A glycine just past the end of a helix marked the centre of the binding site, with hydrophobic side chains to one side and charged ones to the other. The target was an Rha family transcriptional regulator from Acetobacter, and the binder was a 123-residue nanobody. Both the structures and the effects of each swap were inferred from computer predictions, not measured.

Target sequence: MSVACSIIDGLGGTRPAAKQFGLPPSTVQSWKKSGFIPVTRILLVEKITGIPREELRPDLFSRTTQETQG

Starting nanobody: QVQLVESGGGLAQAGGSLRLSCAASGRISDDNPFAWFRQPPGKEREFVAAGNWALGITYYADSVKGRFTISRDNAKNTVYLQMNSLKPEDTAVYYCAALVYDDDDPLSYERYWGQGTQVTVSS

The predicted pose of the binder on its target:
């Protein structure tokens, strides 16, 4: 199961997840279909779920460069 | 700023239980998400569980779902990880983390880490 599928299912499915993200259900469903959360939505998902960006998209974020605000 | 202090780690037998605590102090509220991570010996740190109690959200990695429960006592500003049905594979240093957003830049935030607490599960 992809990271996107796991997150959406963990939030109770596409419609409950979409409600929490403030997005249309079709947008959130497309993440399940593609298997990943688009880079433009990573910060939103991290804020809502607490799952760090490095786990959501390890291809885009490194564990050794955890961001500090600067 | 935020400080996190984990406790409750130790030695357990397979099939046993432990409860970890993460005491938070500083500028933290109940809408800041918390997460537990673990780092098994010789492996990369991995996600375990997360919660946002202002939104009523909890979320678990597949490897711990049904065995571990994340919870929060807002009066004590403390997050817990109840670990049941422990396996040797659960042996790791467990870290809690909190995500704190910057009011001046809502697209940026800081993640604060505790020092870690060792959990060892023997077969």
């Amino acid at each position: 199961m992809s990271v996107a599928c796991s997150i959406i299912d963990g939030l109770g499915g596409t419609r409950p997840a979409a409600k929490q993200f403030g997005l249309p259900p079709s947008t959130v469903q497309s993440w399940k279909k593609s298997g990943f959360i688009p880079v433009t939505r990573i910060l939103l998902v991290e804020k809502i779920t607490g799952i760090p960006r490095e786990e959501l998209r390890p291809d885009l974020f490194s564990r050794t460069t955890q961001e500090t605000q600067g | 700023q935020v400080q996190l202090v984990e406790s409750g780690g130790g030695l357990a037998q397979a099939g046993g239980s432990l409860r970890l605590s993460c005491a938070a102090s500083g500028r933290i509220s109940d809408d800041n998400p918390f997460a537990w991570f673990r780092q098994p010996p010789g492996k990369e740190r991995e996600f375990v569980a997360a919660g946002n109690w202002a939104l009523g959200i909890t979320y678990y990695a597949d490897s711990v779902k049904g065995r571990f429960t994340i919870s929060r006592d807002n009066a004590k500003n403390t997050v817990y990880l109840q670990m049941n049905s422990l396996k040797p594979e659960d042996t790791a240093v467990y870290y809690c983390a909190a995500l704190v957003y910057d009011d001046d830049d809502p697209l940026s935030y800081e993640r604060y880490w505790g020092q870690g607490t060792q959990v060892t599960v023997s077969s």

Residues are numbered sequentially along each chain, not by an antibody scheme. In the starting design, which served as the first lead, the binder's Pro33 and Ala50 rested on that glycine, target Gly50. CDR2 reached toward target Ile7, Leu11 and Ile51, while CDR3 lay along the helix carrying Leu43, Glu46 and Lys47.

## Variant 1: positions 59 and 107

In predicted binding, the Tyr59Asp and Leu107Asp variant underperformed the current lead. In CDR2, Tyr59 had hydrogen-bonded to the backbone of target Ser6 and lain against Ser6, Ile7, Gly10 and Ile51, whereas Leu107 in CDR3 only grazed target Leu43. The variant could not be placed reliably. A short carboxylate was plausibly a poor substitute for a ring on that mostly nonpolar patch.

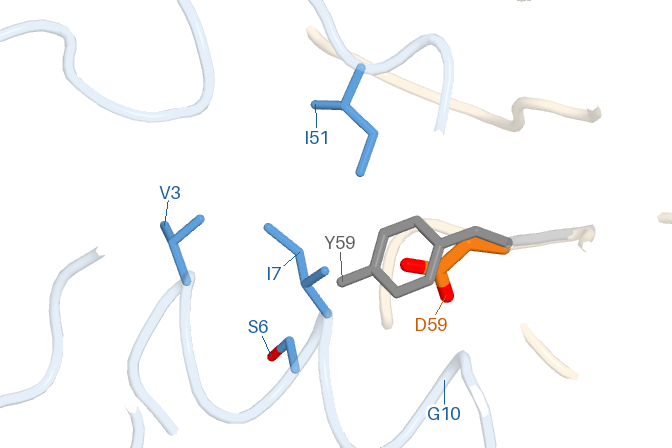
Tyr59Asp laid onto the earlier pose near target Ser6, Ile7 and Ile51, with the old side chain gray, the new one orange and target residues blue. These views use one predicted model apiece and draw its polar contacts as dashes; the text goes by what most predictions agree on, which may be fewer bonds.

## Variant 2: positions 57 and 101

Versus the current lead, Ile57Glu with Tyr101Glu was predicted to bind worse. Ile57 in CDR2 had touched target Leu11 and Gln20, and Tyr101 in CDR3 had leaned on target Lys47 and hydrogen-bonded to its backbone. No dependable pose emerged. Placing a charge beside Leu11 may have cost more than any attraction to Lys47 could repay.

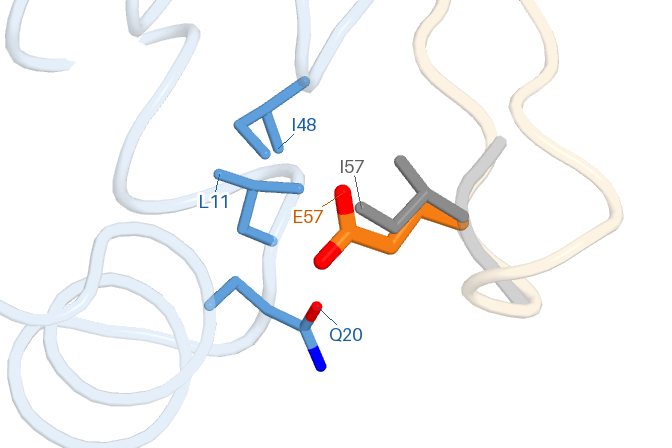
Ile57Glu laid onto the earlier pose near target Leu11, Gln20 and Ile48.

## Variant 3: positions 57 and 101

Ile57Gln and Tyr101Ile were assessed next, and their modelled binding was weaker than the current lead's. The new contacts were again uncertain. Neither swap added charge, but glutamine brought a polar amide to the position facing target Leu11, and isoleucine had no hydroxyl to offer the Lys47 backbone. Either could have mattered.

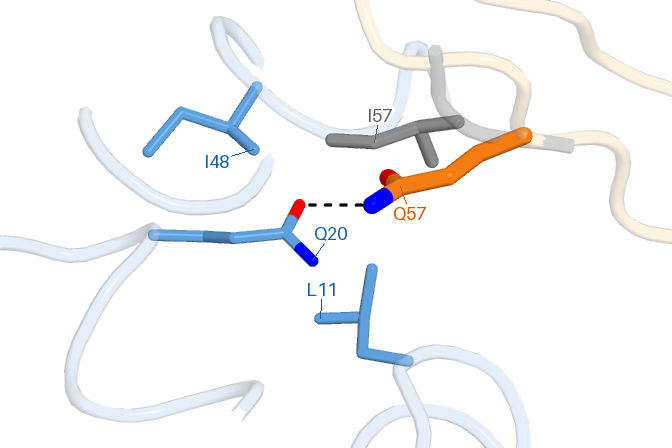
Ile57Gln with target Leu11, Gln20 and Ile48.

## Variant 4: positions 101 and 111

With Tyr101Leu and Arg111Thr in the binder, the complex was expected to be less stable than the current lead's. Arg111 in CDR3 had formed salt bridges with target Glu46 and Glu54, despite the like charge of Arg53 nearby. A short, neutral threonine could not replace those bridges, nor could leucine reproduce tyrosine's hydrogen bonding. Without a trustworthy pose, both explanations remained tentative.

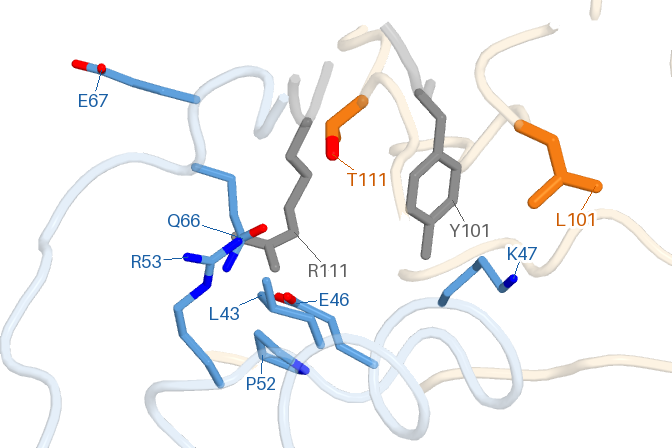
Arg111Thr and Tyr101Leu with target Glu46, Lys47 and Arg53.

## Variant 5: positions 99 and 101

Against the target, the Leu99Phe and Tyr101Met variant was computed to perform worse than the current lead. Leu99 in CDR3 had rested against target Glu46, and Tyr101 against Lys47. The variant's placement was unresolved, though the larger ring might have crowded the helix. Every swap of Tyr101 so far had come with another change, leaving its own importance open.

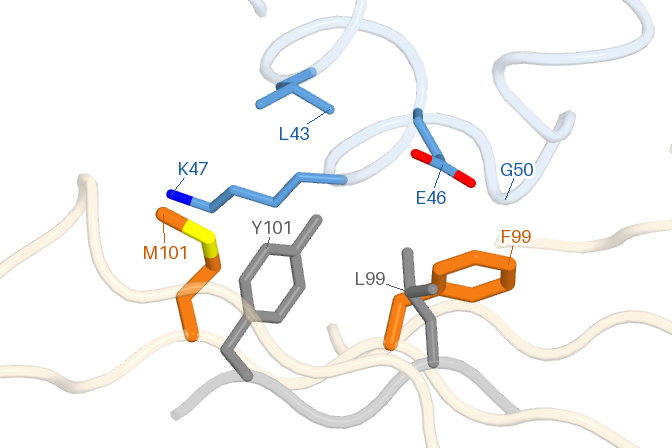
Leu99Phe and Tyr101Met with target Leu43, Glu46, Lys47 and Gly50.

## Variant 6: positions 108 and 109

Ser108Leu with Tyr109Phe was predicted to favor complex formation over the current lead, and both swaps were carried forward. In CDR3, Tyr109 had contacted target Leu43 and Glu46 and hydrogen-bonded to Glu46 and Arg53. Phe109 gave up those bonds, kept the packing and extended it to Lys47, suggesting that the hydroxyl was dispensable.

Elsewhere, binder Arg111 gained a hydrogen bond to the backbone of target Gly50, and binder Leu55 left target Ile48. Position 108 made no lasting contact before or after, although an indirect contribution could not be excluded.

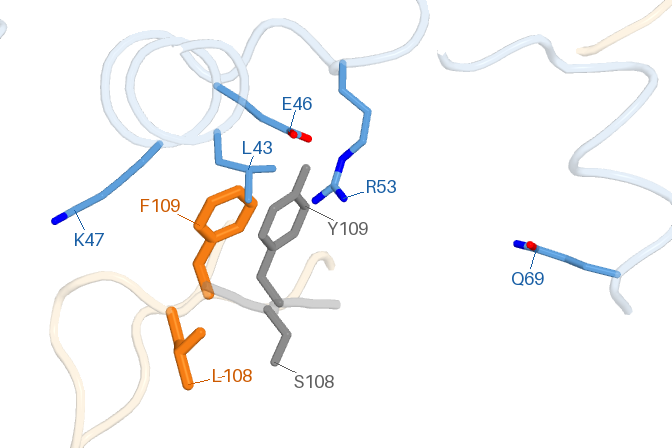
Tyr109Phe and Ser108Leu with target Leu43, Glu46, Lys47 and Arg53.

## Variant 7: positions 52 and 111

The Asn52Ala and Arg111Leu variant's predicted binding fell far short of the current lead's. Asn52 in CDR2 had hydrogen-bonded to the backbone of target Ile48, while Arg111 had engaged target Glu46 and the Gly50 backbone. No credible arrangement was found for the variant. Backbone carbonyls at a helix end often need hydrogen-bond donors, so removing these polar side chains together probably left the site unsatisfied.

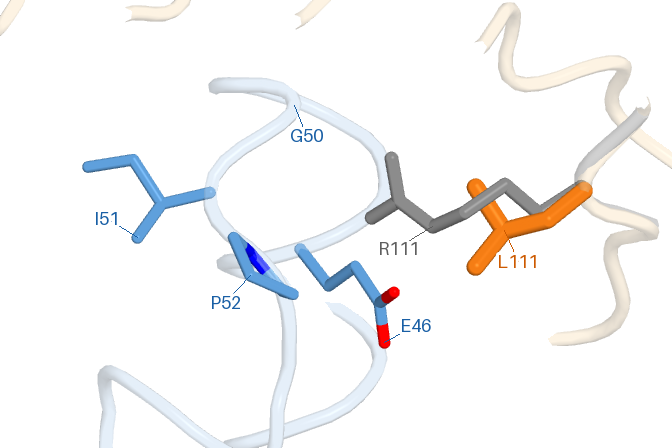
Arg111Leu laid onto the earlier pose near target Glu46, Gly50 and Pro52.

## Variant 8: positions 59 and 107

Versus the current lead, Tyr59Val with Leu107Asp bound worse in the prediction. Tyr59 had covered target Ser6 and Ile51, but valine reached only Ile51. Asp107 turned a glancing contact with target Lys47 into a salt bridge. Binder Leu55 regained target Ile48, while binder Ala50 lost target Gly50 and Ile51. The new bridge apparently did not make up for the thinner packing.

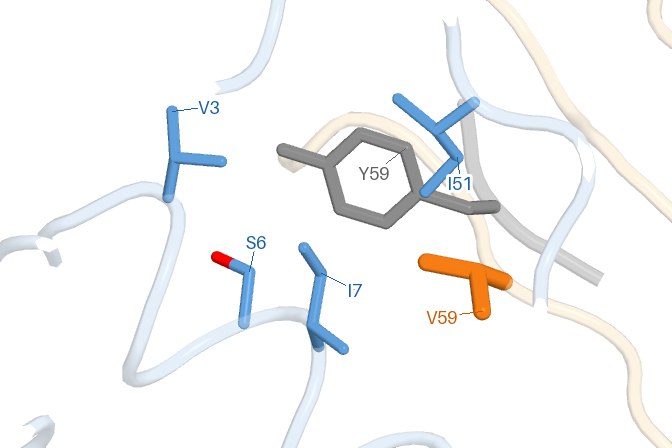
Tyr59Val with target Val3, Ser6, Ile7 and Ile51.

## Variant 9: positions 33 and 55

For Pro33Leu with Leu55Asn, computed binding was far weaker than that of the current lead. Pro33 in CDR1 had sat on target Gly50, and Leu55 in CDR2 against target Gln20. The variant had no reliable pose. Glycine allows a close approach that leucine may have obstructed, though an altered loop shape or the more polar residue at 55 could also have been responsible.

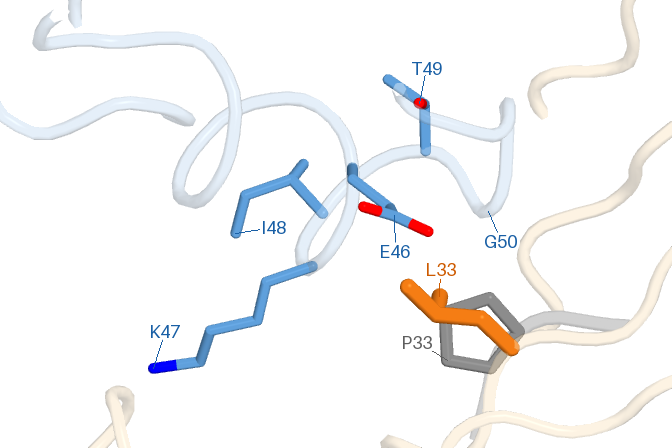
Pro33Leu laid onto the earlier pose near target Ile48, Thr49 and Gly50.

## Variant 10: positions 55 and 99

Once the binder acquired Leu55Ile and Leu99Ile, the complex was predicted to be far more stable, and this variant became the current lead. Where Leu55 had met only target Gln20, Ile55 also reached Leu11 and Ile48. Ile99 kept leucine's contacts with target Glu46 and Lys47. Binder Ile57 picked up target Ile7, and framework Phe47 lost target Ile51.

Moving the side chain's branch closer to the backbone may have fitted CDR2 more snugly to the hydrophobic patch. The contacts pointed toward position 55, but neither swap was tried alone.

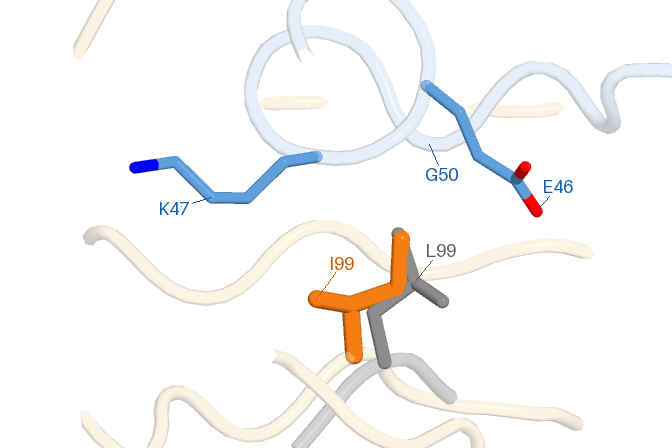
Leu99Ile with target Glu46, Lys47 and Gly50.

## Variant 11: positions 57 and 107

Against the target, the Ile57Phe and Leu107Asp variant was modelled to perform better than the current lead, and both swaps were kept. Phe57 retained isoleucine's contacts with target Ile7, Leu11 and Thr49 and added Gly10 and Ile51. A flat ring plausibly suited the space over Gly10. Asp107, like the leucine before it, only brushed target Lys47, so its share was unclear.

Binder Phe47 recovered target Ile51, while Ile55 lost target Ile48 and Ile99 loosened from target Glu46 and Lys47.

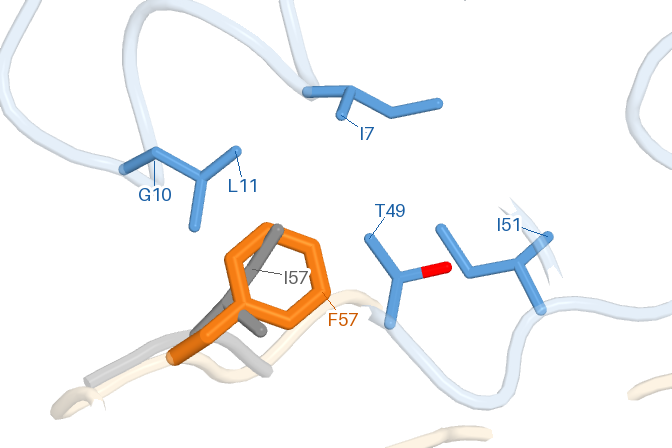
Ile57Phe with target Ile7, Gly10, Leu11, Thr49 and Ile51.

## Variant 12: positions 57 and 99

Phe57His with Ile99Thr was expected to disfavor complex formation relative to the current lead. His57 stayed against target Gly10, Leu11 and Thr49 and hydrogen-bonded to the Ile7 backbone, but lost phenylalanine's packing with Ile7 and Ile51. Position 99 remained at the margin, and binder Tyr101 regained its bond to the backbone of target Lys47. The added hydrogen bonds seemed a poor trade for hydrophobic coverage.

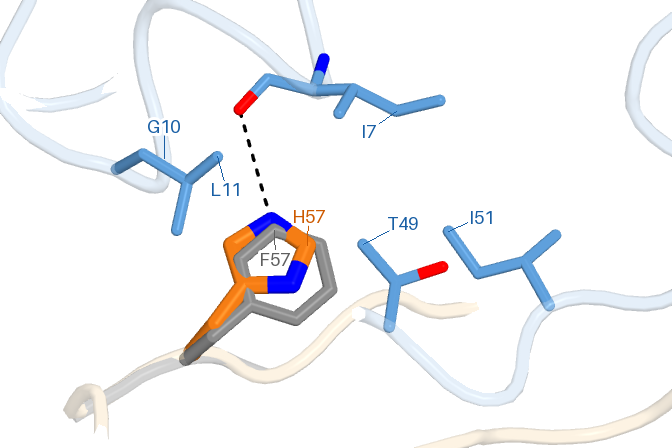
Phe57His with target Ile7, Gly10, Leu11, Thr49 and Ile51.

## Variant 13: positions 50 and 107

In modelled binding, the Ala50Tyr and Asp107Lys variant underperformed the current lead by a wide margin. Ala50 in CDR2 had fitted against target Gly50 and Ile51, and Asp107 had skimmed target Lys47. The new contacts could not be established. Tyrosine was probably too large for alanine's place, and the new lysine may also have repelled Lys47.

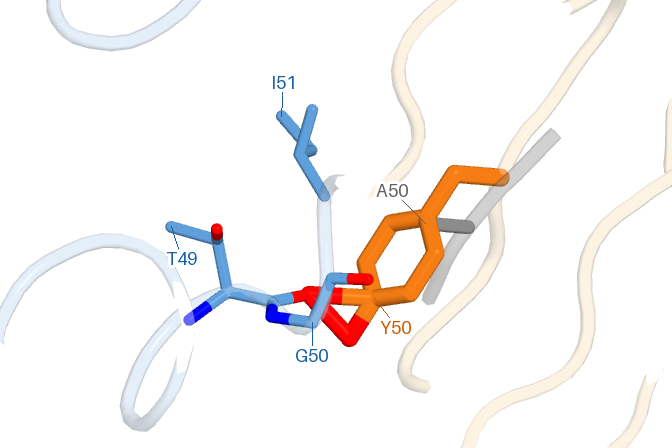
Ala50Tyr with target Thr49, Gly50 and Ile51.

## Variant 14: positions 106 and 111

Versus the current lead, Pro106Phe with Arg111Gln was computed to bind worse. In CDR3, position 106 kept its backbone hydrogen bond to target Lys47. Gln111 made no persistent contact, forfeiting arginine's salt bridge to target Glu46 and its bond to the Gly50 backbone. That loss was the likelier cause, and renewed contacts from binder Ile99 and Tyr101 to the same helix did not appear to offset it.

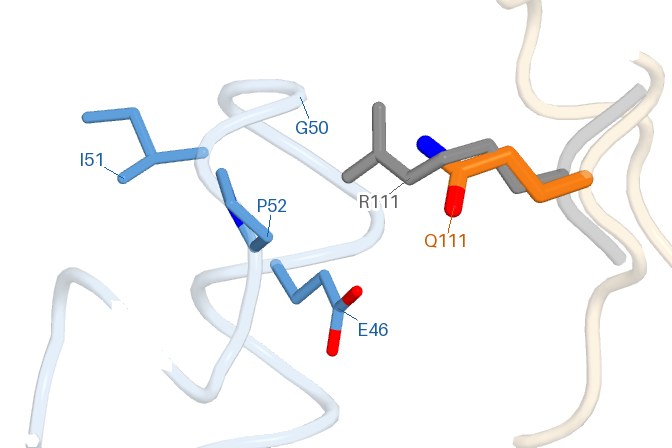
Arg111Gln with target Glu46, Gly50, Ile51 and Pro52.

## Variant 15: positions 29 and 102

When Ser29Thr and Asp102Tyr were assessed, predicted binding was on par with the current lead, which stayed in place. Neither position, in CDR1 and CDR3 respectively, held onto the target before or after, which probably explained the tolerance. Binder Pro33 slipped off target Thr49 and Gly50, while Tyr101 gained a bond to the backbone of target Lys47.

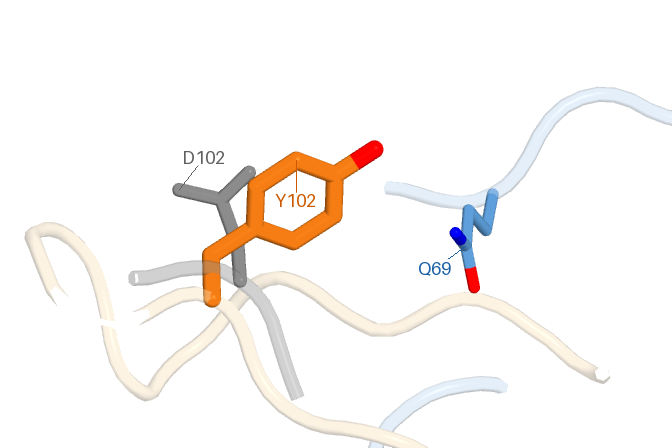
Asp102Tyr with target Gln69.

## Variant 16: positions 101 and 102

With Tyr101Val and Asp102Tyr, the complex was expected to be about as stable as the current lead's, and neither swap was adopted. Val101 rested against target Lys47 as tyrosine had, Tyr102 found no steady partner, and binder Ile99 settled back onto target Glu46 and Lys47. In this background, position 101 apparently did not need a ring. The earlier losses involving it may have reflected the accompanying swaps, the particular replacements or the different lead.

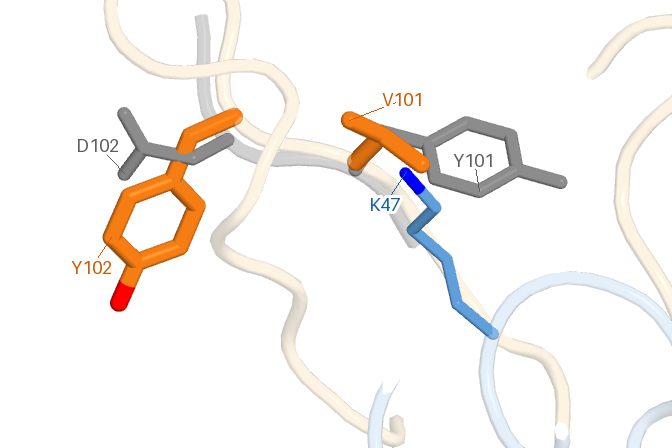
Tyr101Val and Asp102Tyr with target Lys47.

## Variant 17: positions 57 and 109

Against the target, the Phe57Trp and Phe109Leu variant was predicted to perform far worse than the current lead. Trp57 kept most of phenylalanine's contacts and hydrogen-bonded to the backbone of target Thr49, but lost Ile51. Leu109 held target Glu46 and Lys47 but no longer reached Leu43.

Binder Pro33, Glu44 and Ala50 lost contact with target Thr49, Arg63 and Ile51, respectively. Binder Arg111 gained target Pro52 and a salt bridge to Glu54, but approached the positive Arg53. These scattered changes suggested that enlarging one side chain and shrinking the other had shifted the whole interface.

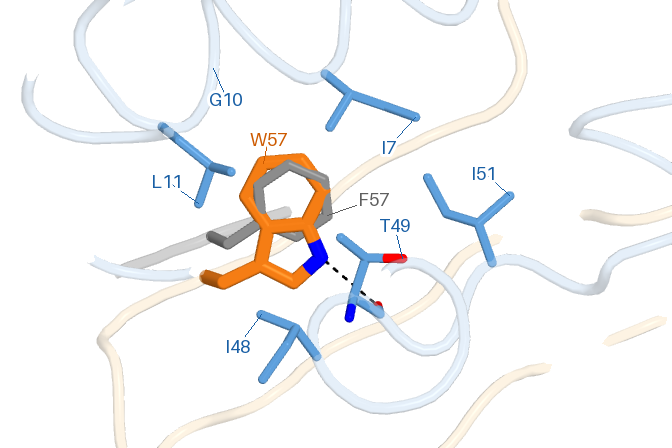
Phe57Trp with target Ile7, Gly10, Leu11, Thr49 and Ile51.

## The final design and what the target wants

The best design was variant 11, predicted to bind far better than the start, with a confidently modelled interface. It carried Leu55Ile, Ile57Phe, Leu99Ile, Leu107Asp, Ser108Leu and Tyr109Phe.

Final sequence: QVQLVESGGGLAQAGGSLRLSCAASGRISDDNPFAWFRQPPGKEREFVAAGNWAIGFTYYADSVKGRFTISRDNAKNTVYLQMNSLKPEDTAVYYCAAIVYDDDDPDLFERYWGQGTQVTVSS

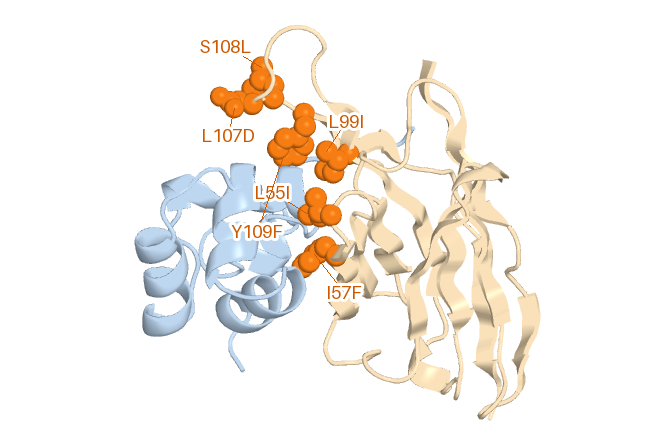
The final complex, with the target pale blue, the binder pale orange and the side chains that differ from the start as orange spheres.

Because the swaps came in pairs, preferences at single positions remained inferences. The predictions favored hydrophobic cover from CDR2 over target Ile7, Gly10, Leu11 and Ile51, supplied by isoleucine at binder position 55, phenylalanine at 57 and tyrosine at 59. They also favored Phe109 across target Leu43, Glu46 and Lys47, and the compact Pro33 and Ala50 over target Gly50.

The favored polar anchors were binder Asn52, on the backbone of target Ile48, and Arg111, linking target Glu46 and the Gly50 backbone. Framework Phe37, Glu44, Arg45 and Phe47 completed the interface but were never varied. Binder positions 29 and 102 appeared tolerant, as did 101 for valine in the final background.

Overall, the predictions argued against polar or oversized side chains at 57, smaller ones at 59 and 109, added bulk at 33 and 50, and removal of either polar anchor. An extra hydrogen bond or salt bridge did not improve predicted binding in the variants that gave up aromatic packing to make it.